Engineer: The target is the DNA binding domain of 6-O-methylguanine DNA methyltransferase from Micrococcaceae.

Target sequence: MRTEYVEAVLALARLIPPGRVLAYGDLAELLGVGGPRQIGAVMSRYGSSVPWWRVLRASGQPPRCHEGRAREHYLAEDTPLHRGGEDAAECRVRMAAARWQPDDAAWDRIARLARQAAGTADVGSAPAVRGDEGNVSAP

Starting minibinder: MKNKKLSKKELRKKFKKLQKEMEESEEMEEILGEYINKLRIRAYQRGLKEGFPSEELEKAKEAVKFFKEALKNGKSIEEIKKEFKKLQ

Co-folded model of the target and the binder:
Amino acid sequence: MRTEYVEAVLALARLIPPGRVLAYGDLAELLGVGGPRQIGAVMSRYGSSVPWWRVLRASGQPPRCHEGRAREHYLAEDTPLHRGGEDAAECRVRMAAARWQPDDAAWDRIARLARQAAGTADVGSAPAVRGDEGNVSAP
Amino acid sequence: MKNKKLSKKELRKKFKKLQKEMEESEEMEEILGEYINKLRIRAYQRGLKEGFPSEELEKAKEAVKFFKEALKNGKSIEEIKKEFKKLQ
Repeated sequence: MRTEYVEAVLALARLIPPGRVLAYGDLAELLGVGGPRQIGAVMSRYGSSVPWWRVLRASGQPPRCHEGRAREHYLAEDTPLHRGGEDAAECRVRMAAARWQPDDAAWDRIARLARQAAGTADVGSAPAVRGDEGNVSAP
Repeated sequence: MKNKKLSKKELRKKFKKLQKEMEESEEMEEILGEYINKLRIRAYQRGLKEGFPSEELEKAKEAVKFFKEALKNGKSIEEIKKEFKKLQ
């Protein structure tokens, strides 16, 4: 799995605000490459450093094997939940209320991440002058 | 004519209105939610490239209208699910 794709998935997950969520398929649709299974694989393997509980199943069920931890985060963030979710295994997010609708700034960032995930971010940029790269060093 | 382009702000507002309608019915969200969200994402992605066409918005409106009319005509939730799957 390409590094640029993994980084784009993780960066997209970081953009989701507290109290909002996206389904795995939503991330796949936003990036335009891969499917829900590939998104799930990235989140399972690399997702510990991002708000992983905000990426969940289309049904509103939390990520598998982490339902209790996800529920604690949803309560802390006031994420809309279906009633009766006292048992972590039965916790479900109210997707109609909680599904993130990005604002303009977020859409611009998502578009850049989609190009990164497809591997086109380097091609569409203005050509870099090689000497400039050698001059950019901070300490 | 229904293929007019919208501003980014107006497109966002119109999809948000449809989302509020789905919040009023768990059954509508369950049947239409992923489809309408996919249309919203596609409308925005096309808008960033080609301007903001209203085609996806009109499809989303038609799906909501289909659900409401089917319910008013006495169809069960299971019948609505089956009919919607045939239209996709």

Analyst: All structures and changes in binding described here are predictions, not measurements.

Engineer: The first step makes binder swaps M22I, R40F and G74I. M22 grazes target A96, R40 hydrogen-bonds to target W100's backbone and rests against Q101, and loop residue G74 has no steady contact. What happens?

Analyst: The modelled interface deteriorates, so the start remains the running best. No reliable pose emerges. Phenylalanine cannot make arginine's hydrogen bond, which may contribute.

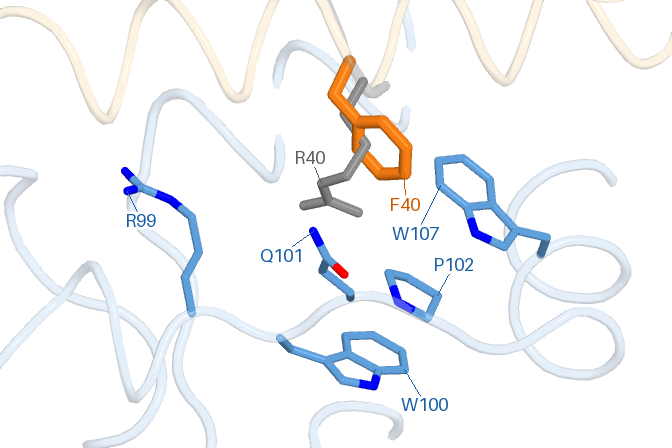
R40F near target W100 and Q101, with the old side chain gray, the new one orange and target residues blue. Here and below, any dashes link polar atoms that lie close in one sampled model; the description keeps to bonds found in a majority of the models.

Engineer: What about K16E, E23N and Q45K? In helix 1, K16 brushes target Q101 and E23 lies against A96 and A97. In helix 2, Q45 hydrogen-bonds to the target backbone at E29 and L30.

Analyst: The modelled interface holds about level, and nothing is kept. K45 retains the bond to target E29, while N23 loosens and binder Q19 loses its packing.

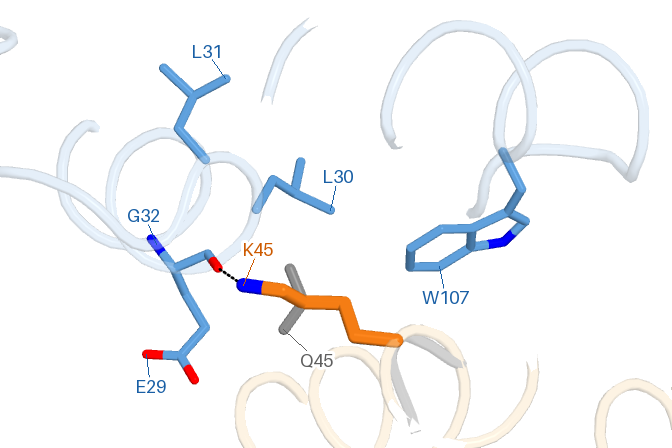
Q45K beside target E29 and L30.

Engineer: And R12Q, K16E and E23H, all in helix 1? R12 forms a salt bridge with target D104.

Analyst: These make the modelled interface deteriorate. Neutral Q12 loses the bridge, and H23 only skims target R94, A96 and A97. Either loss could be responsible.

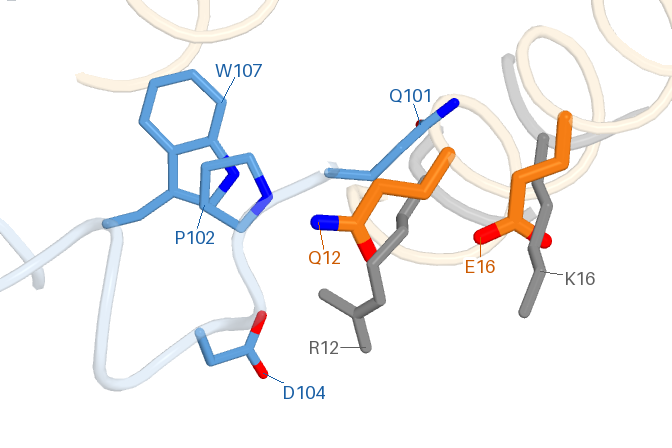
R12Q and K16E near target Q101 and D104.

Engineer: Suppose E23H comes with Q19V? Q19 sits against target A96 and hydrogen-bonds to its backbone.

Analyst: The modelled interface deteriorates sharply, with no dependable placement. Valine's side chain cannot hydrogen-bond, so the pair may undo neighbouring holds on A96.

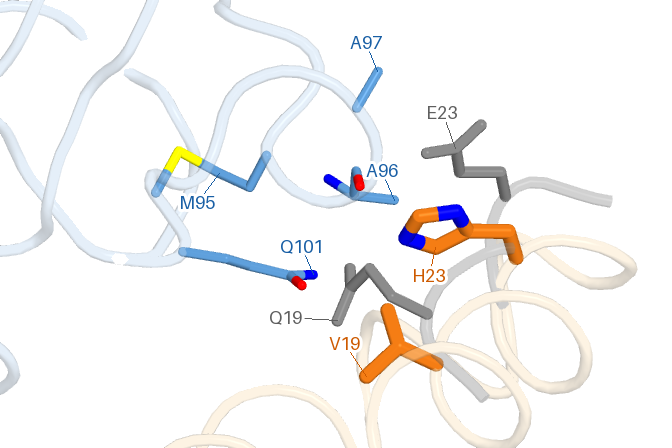
E23H and Q19V near target A96 and A97.

Engineer: How do M22L, E29D and Q45K fare? Binder E29, in helix 2, lies against target M95 and A96 and bridges to R99.

Analyst: The modelled interface improves, and all three enter the running best. D29 trades the bridge for a hydrogen bond to target A96's backbone, K45 keeps both backbone bonds and adds packing against target L30, and L22 remains marginal. Shorter aspartate may fit that backbone better, though no swap is isolated.

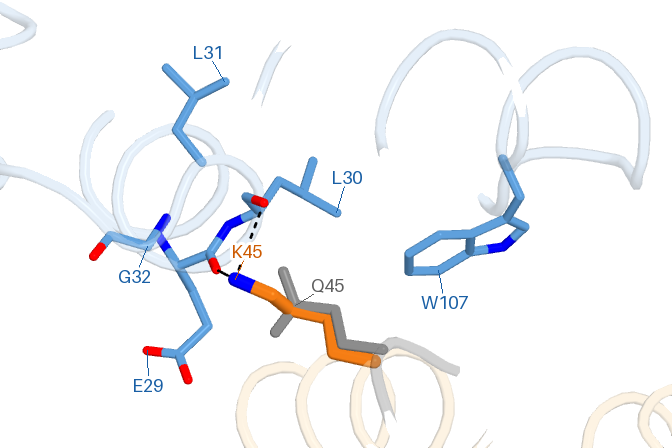
Q45K with target E29, L30 and W107.

Engineer: From there, what of L22Y and D29S, both beside target A96?

Analyst: A large deterioration of the modelled interface follows. Y22 finds no steady partner, S29 loses the backbone bond, and binder E23 and E26 lose contacts too. Serine may be too short to secure this region.

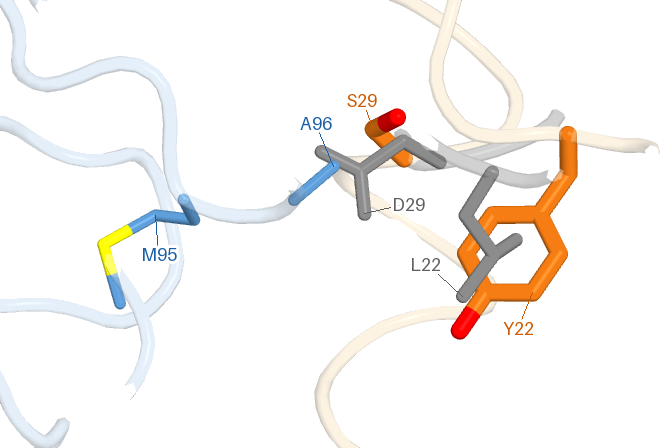
D29S and L22Y near target M95 and A96.

Engineer: And R12K with L48K? R12 bridges to target D104, while L48 in helix 2 has no steady contact.

Analyst: The modelled interface improves, and both carry forward. K12 lets go, but K48 pairs with target D108. Placing a positive charge by that acid plausibly outweighs the lost bridge.

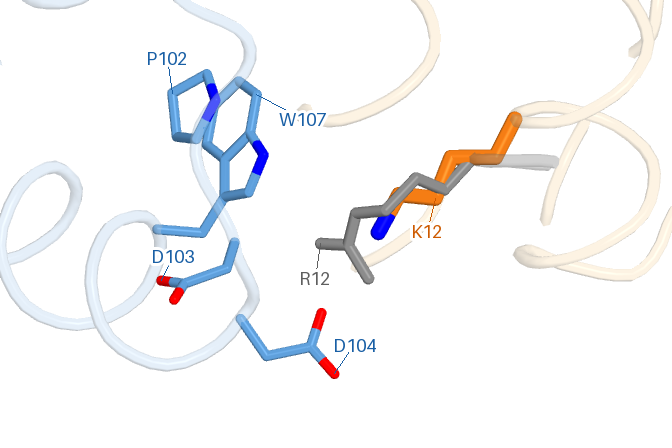
R12K near target D104 and W107.

Engineer: What about P53Y in a loop, L71K in helix 3 and I77L in helix 4? None steadily touches the target.

Analyst: This step improves the modelled interface and becomes the running best. The new residues make no steady target contact either, so contacts do not explain the gain.

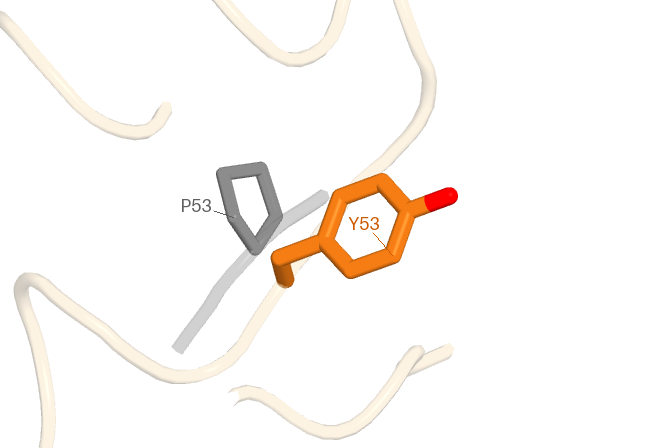
P53Y, with no target residue close enough to draw.

Engineer: Next come E23A, D29E and R40W. E23 now has a backbone hydrogen bond with target R94 besides its packing, D29 bonds to target A96, and R40 rests on target Q101.

Analyst: The modelled interface deteriorates. Binder E29 regains target R99 and W40 bonds to Q101, but A23 scarcely makes contact and binder Q19 loses its bond. The losses around target A96 probably outweigh the gains.

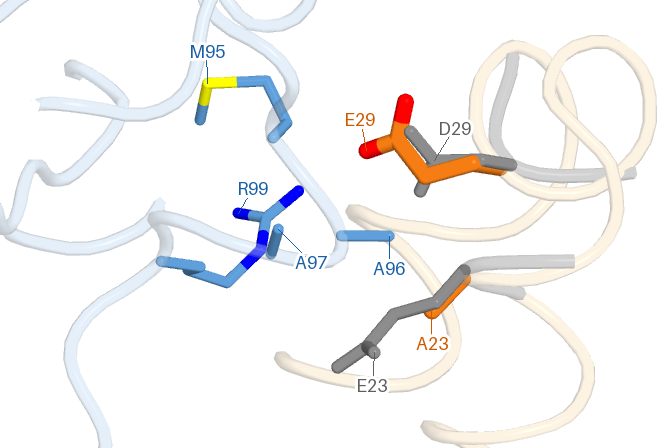
D29E and E23A near target A96, A97 and R99.

Engineer: What if D29E accompanies R40L and Y44Q? Y44, in helix 2, leans on target W107.

Analyst: Here the modelled interface deteriorates severely. The pose is too uncertain to assign contacts, but removing an aromatic partner for tryptophan may hurt.

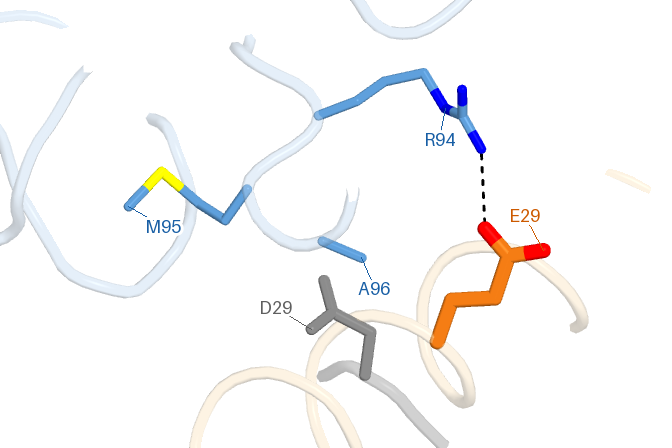
D29E near target M95 and A96.

Engineer: And K8I, I41Y and K45W? K8 bridges to target D104. I41 nestles against target E29, L30 and W107, which K45 also contacts.

Analyst: The modelled interface deteriorates greatly, leaving no trustworthy pose. A charge is removed, and two bulky rings may crowd the same patch.

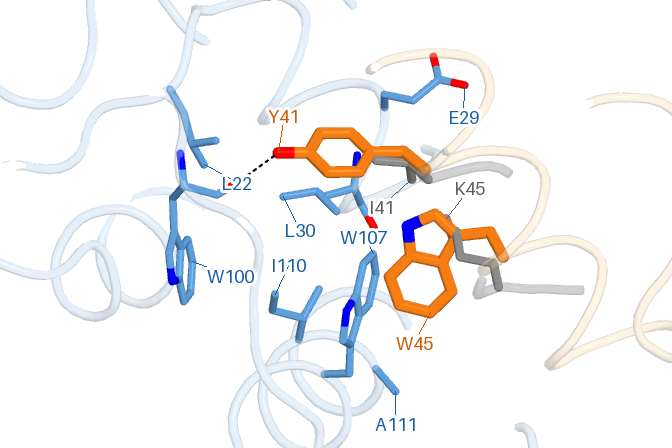
K45W and I41Y near target E29, L30 and W107.

Engineer: How about Q19E, E26D and K38R? Q19 bonds to target A96, E26 bonds to and rests against target H82, and K38 lies along target E29.

Analyst: There is a steep deterioration in the modelled interface. E19 switches to target Q101, D26 loses H82, R38 loosens, and binder E23 loses its contacts. Aspartate keeps the charge but may lack the reach.

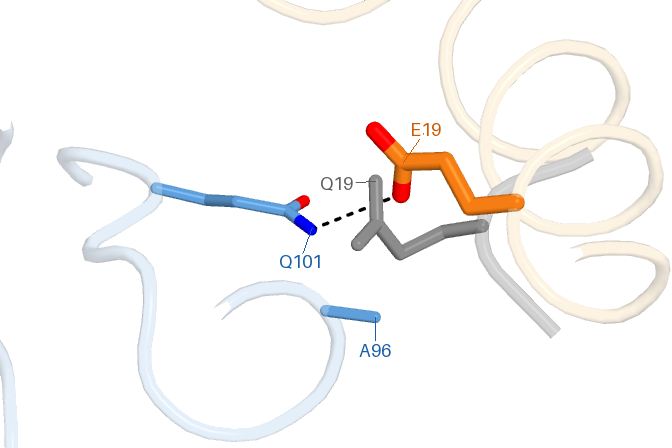
Q19E near target A96 and Q101.

Engineer: What do E26S and G33E do in helix 2? E26 holds target H82, and G33 just brushes target R99.

Analyst: The modelled interface deteriorates heavily. E33 gains a salt bridge to R99, but S26 loses H82, and binder Q19 and E23 lose their bonds. New contacts apparently cannot replace that set.

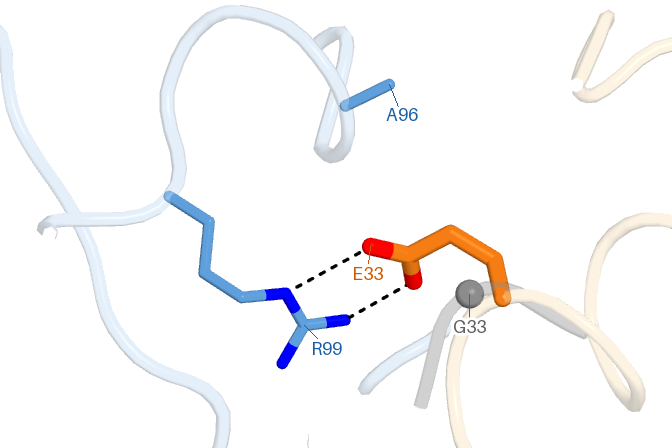
G33E near target A96 and R99.

Engineer: Consider E34S, N37F and the loop swap G74I. E34 sits near like charges, target D26 and E133. N37 hydrogen-bonds to target D26 and lies against R99.

Analyst: The modelled interface deteriorates by a wide margin. S34 bonds to R99, F37 spreads over target L22, D26, R99 and Q101, and I74 stays uninvolved. Added packing may be a poor substitute for asparagine's hydrogen bond.

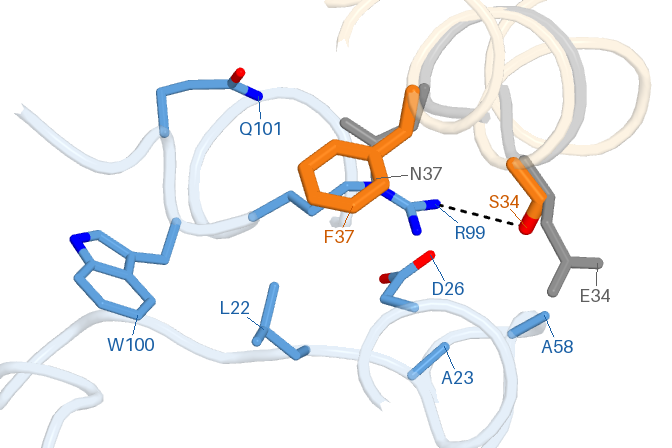
N37F and E34S near target D26, R99 and Q101.

Engineer: And E23F, E26Q and E34R? These replace the acids by target R94, H82 and D26, respectively.

Analyst: The deterioration of the modelled interface is large. F23 keeps the backbone bond but leaves target A96, Q26 touches H82 without bonding, and R34 meets target A58. The missing H82 bond is one plausible cause.

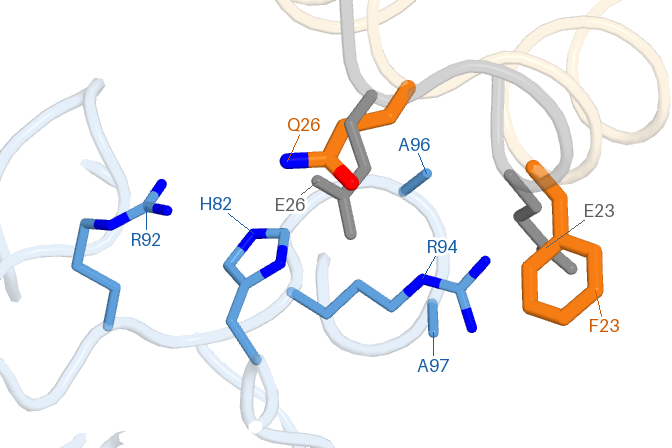
E23F and E26Q near target H82, R94 and A97.

Engineer: What about R40L and K45N? R40 rests on target Q101, while K45 bonds to the target backbone and lies against W107.

Analyst: The modelled interface deteriorates. Both replacements make only glancing contact, probably because they are shorter, and binder Q19 loses its bond.

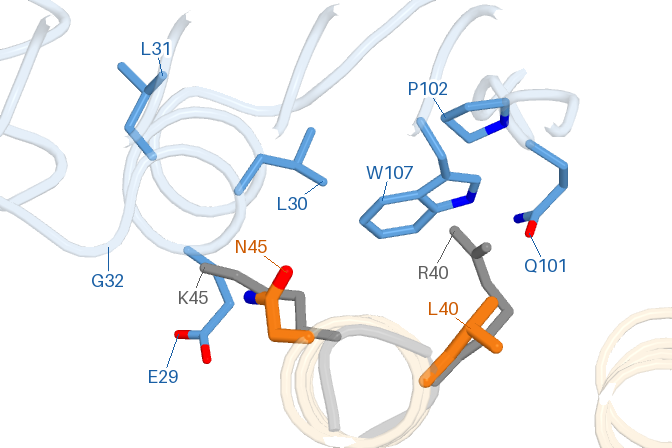
K45N and R40L near target L30, Q101 and W107.

Engineer: And K8Y with E34W? K8 pairs with target D104, and E34 neighbours target D26 and E133.

Analyst: The modelled interface deteriorates drastically, and no convincing pose remains. The lost salt bridge or tryptophan's bulk could be responsible.

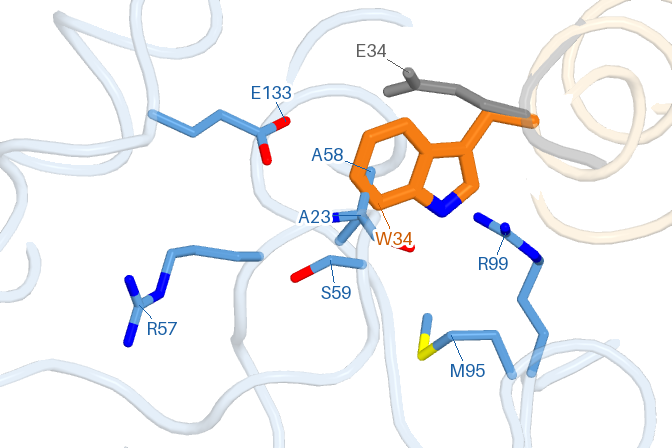
E34W, laid onto the earlier design's pose, near target A58, R99 and E133.

Engineer: Which design is best overall?

Analyst: The one carrying M22L, E29D, Q45K, R12K, L48K, P53Y, L71K and I77L. Its modelled interface is confidently placed and greatly improved over the start.

Final sequence: MKNKKLSKKELKKKFKKLQKELEESEEMDEILGEYINKLRIRAYKRGKKEGFYSEELEKAKEAVKFFKEAKKNGKSLEEIKKEFKKLQ

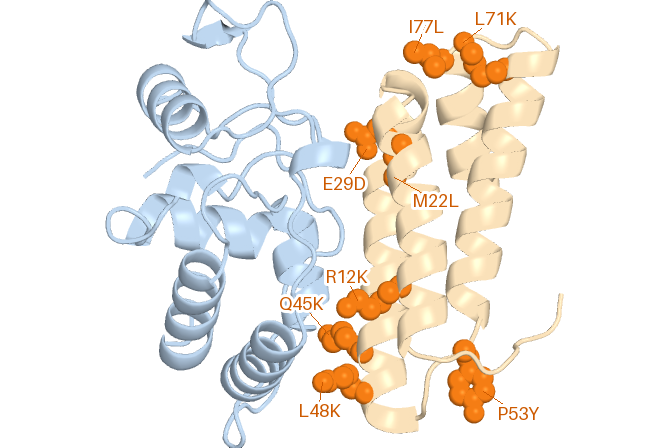
The final complex, with the target pale blue, the binder pale orange and side chains that differ from the start as orange spheres.

Engineer: What does this target want from a binder?

Analyst: The predictions favor polar side chains of suitable length along target H82 and R94 to A97: binder Q19, E23, the long acid E26 and the shorter D29. Further along helix 2, they favor N37 bonding to target D26, I41 and Y44 packing against target W107, and long basic residues: K38 and R42 at target E29, R40 at Q101, and K45 at the E29 and L30 backbone. Binder K8 and K48 complement target acids D104 and D108.

The predictions disfavor designs that shorten binder E26, lose the bonds around target A96, or add bulky rings at binder positions 34, 37, 40, 41 or 45. Because every step combines swaps, these preferences for individual positions remain inferences.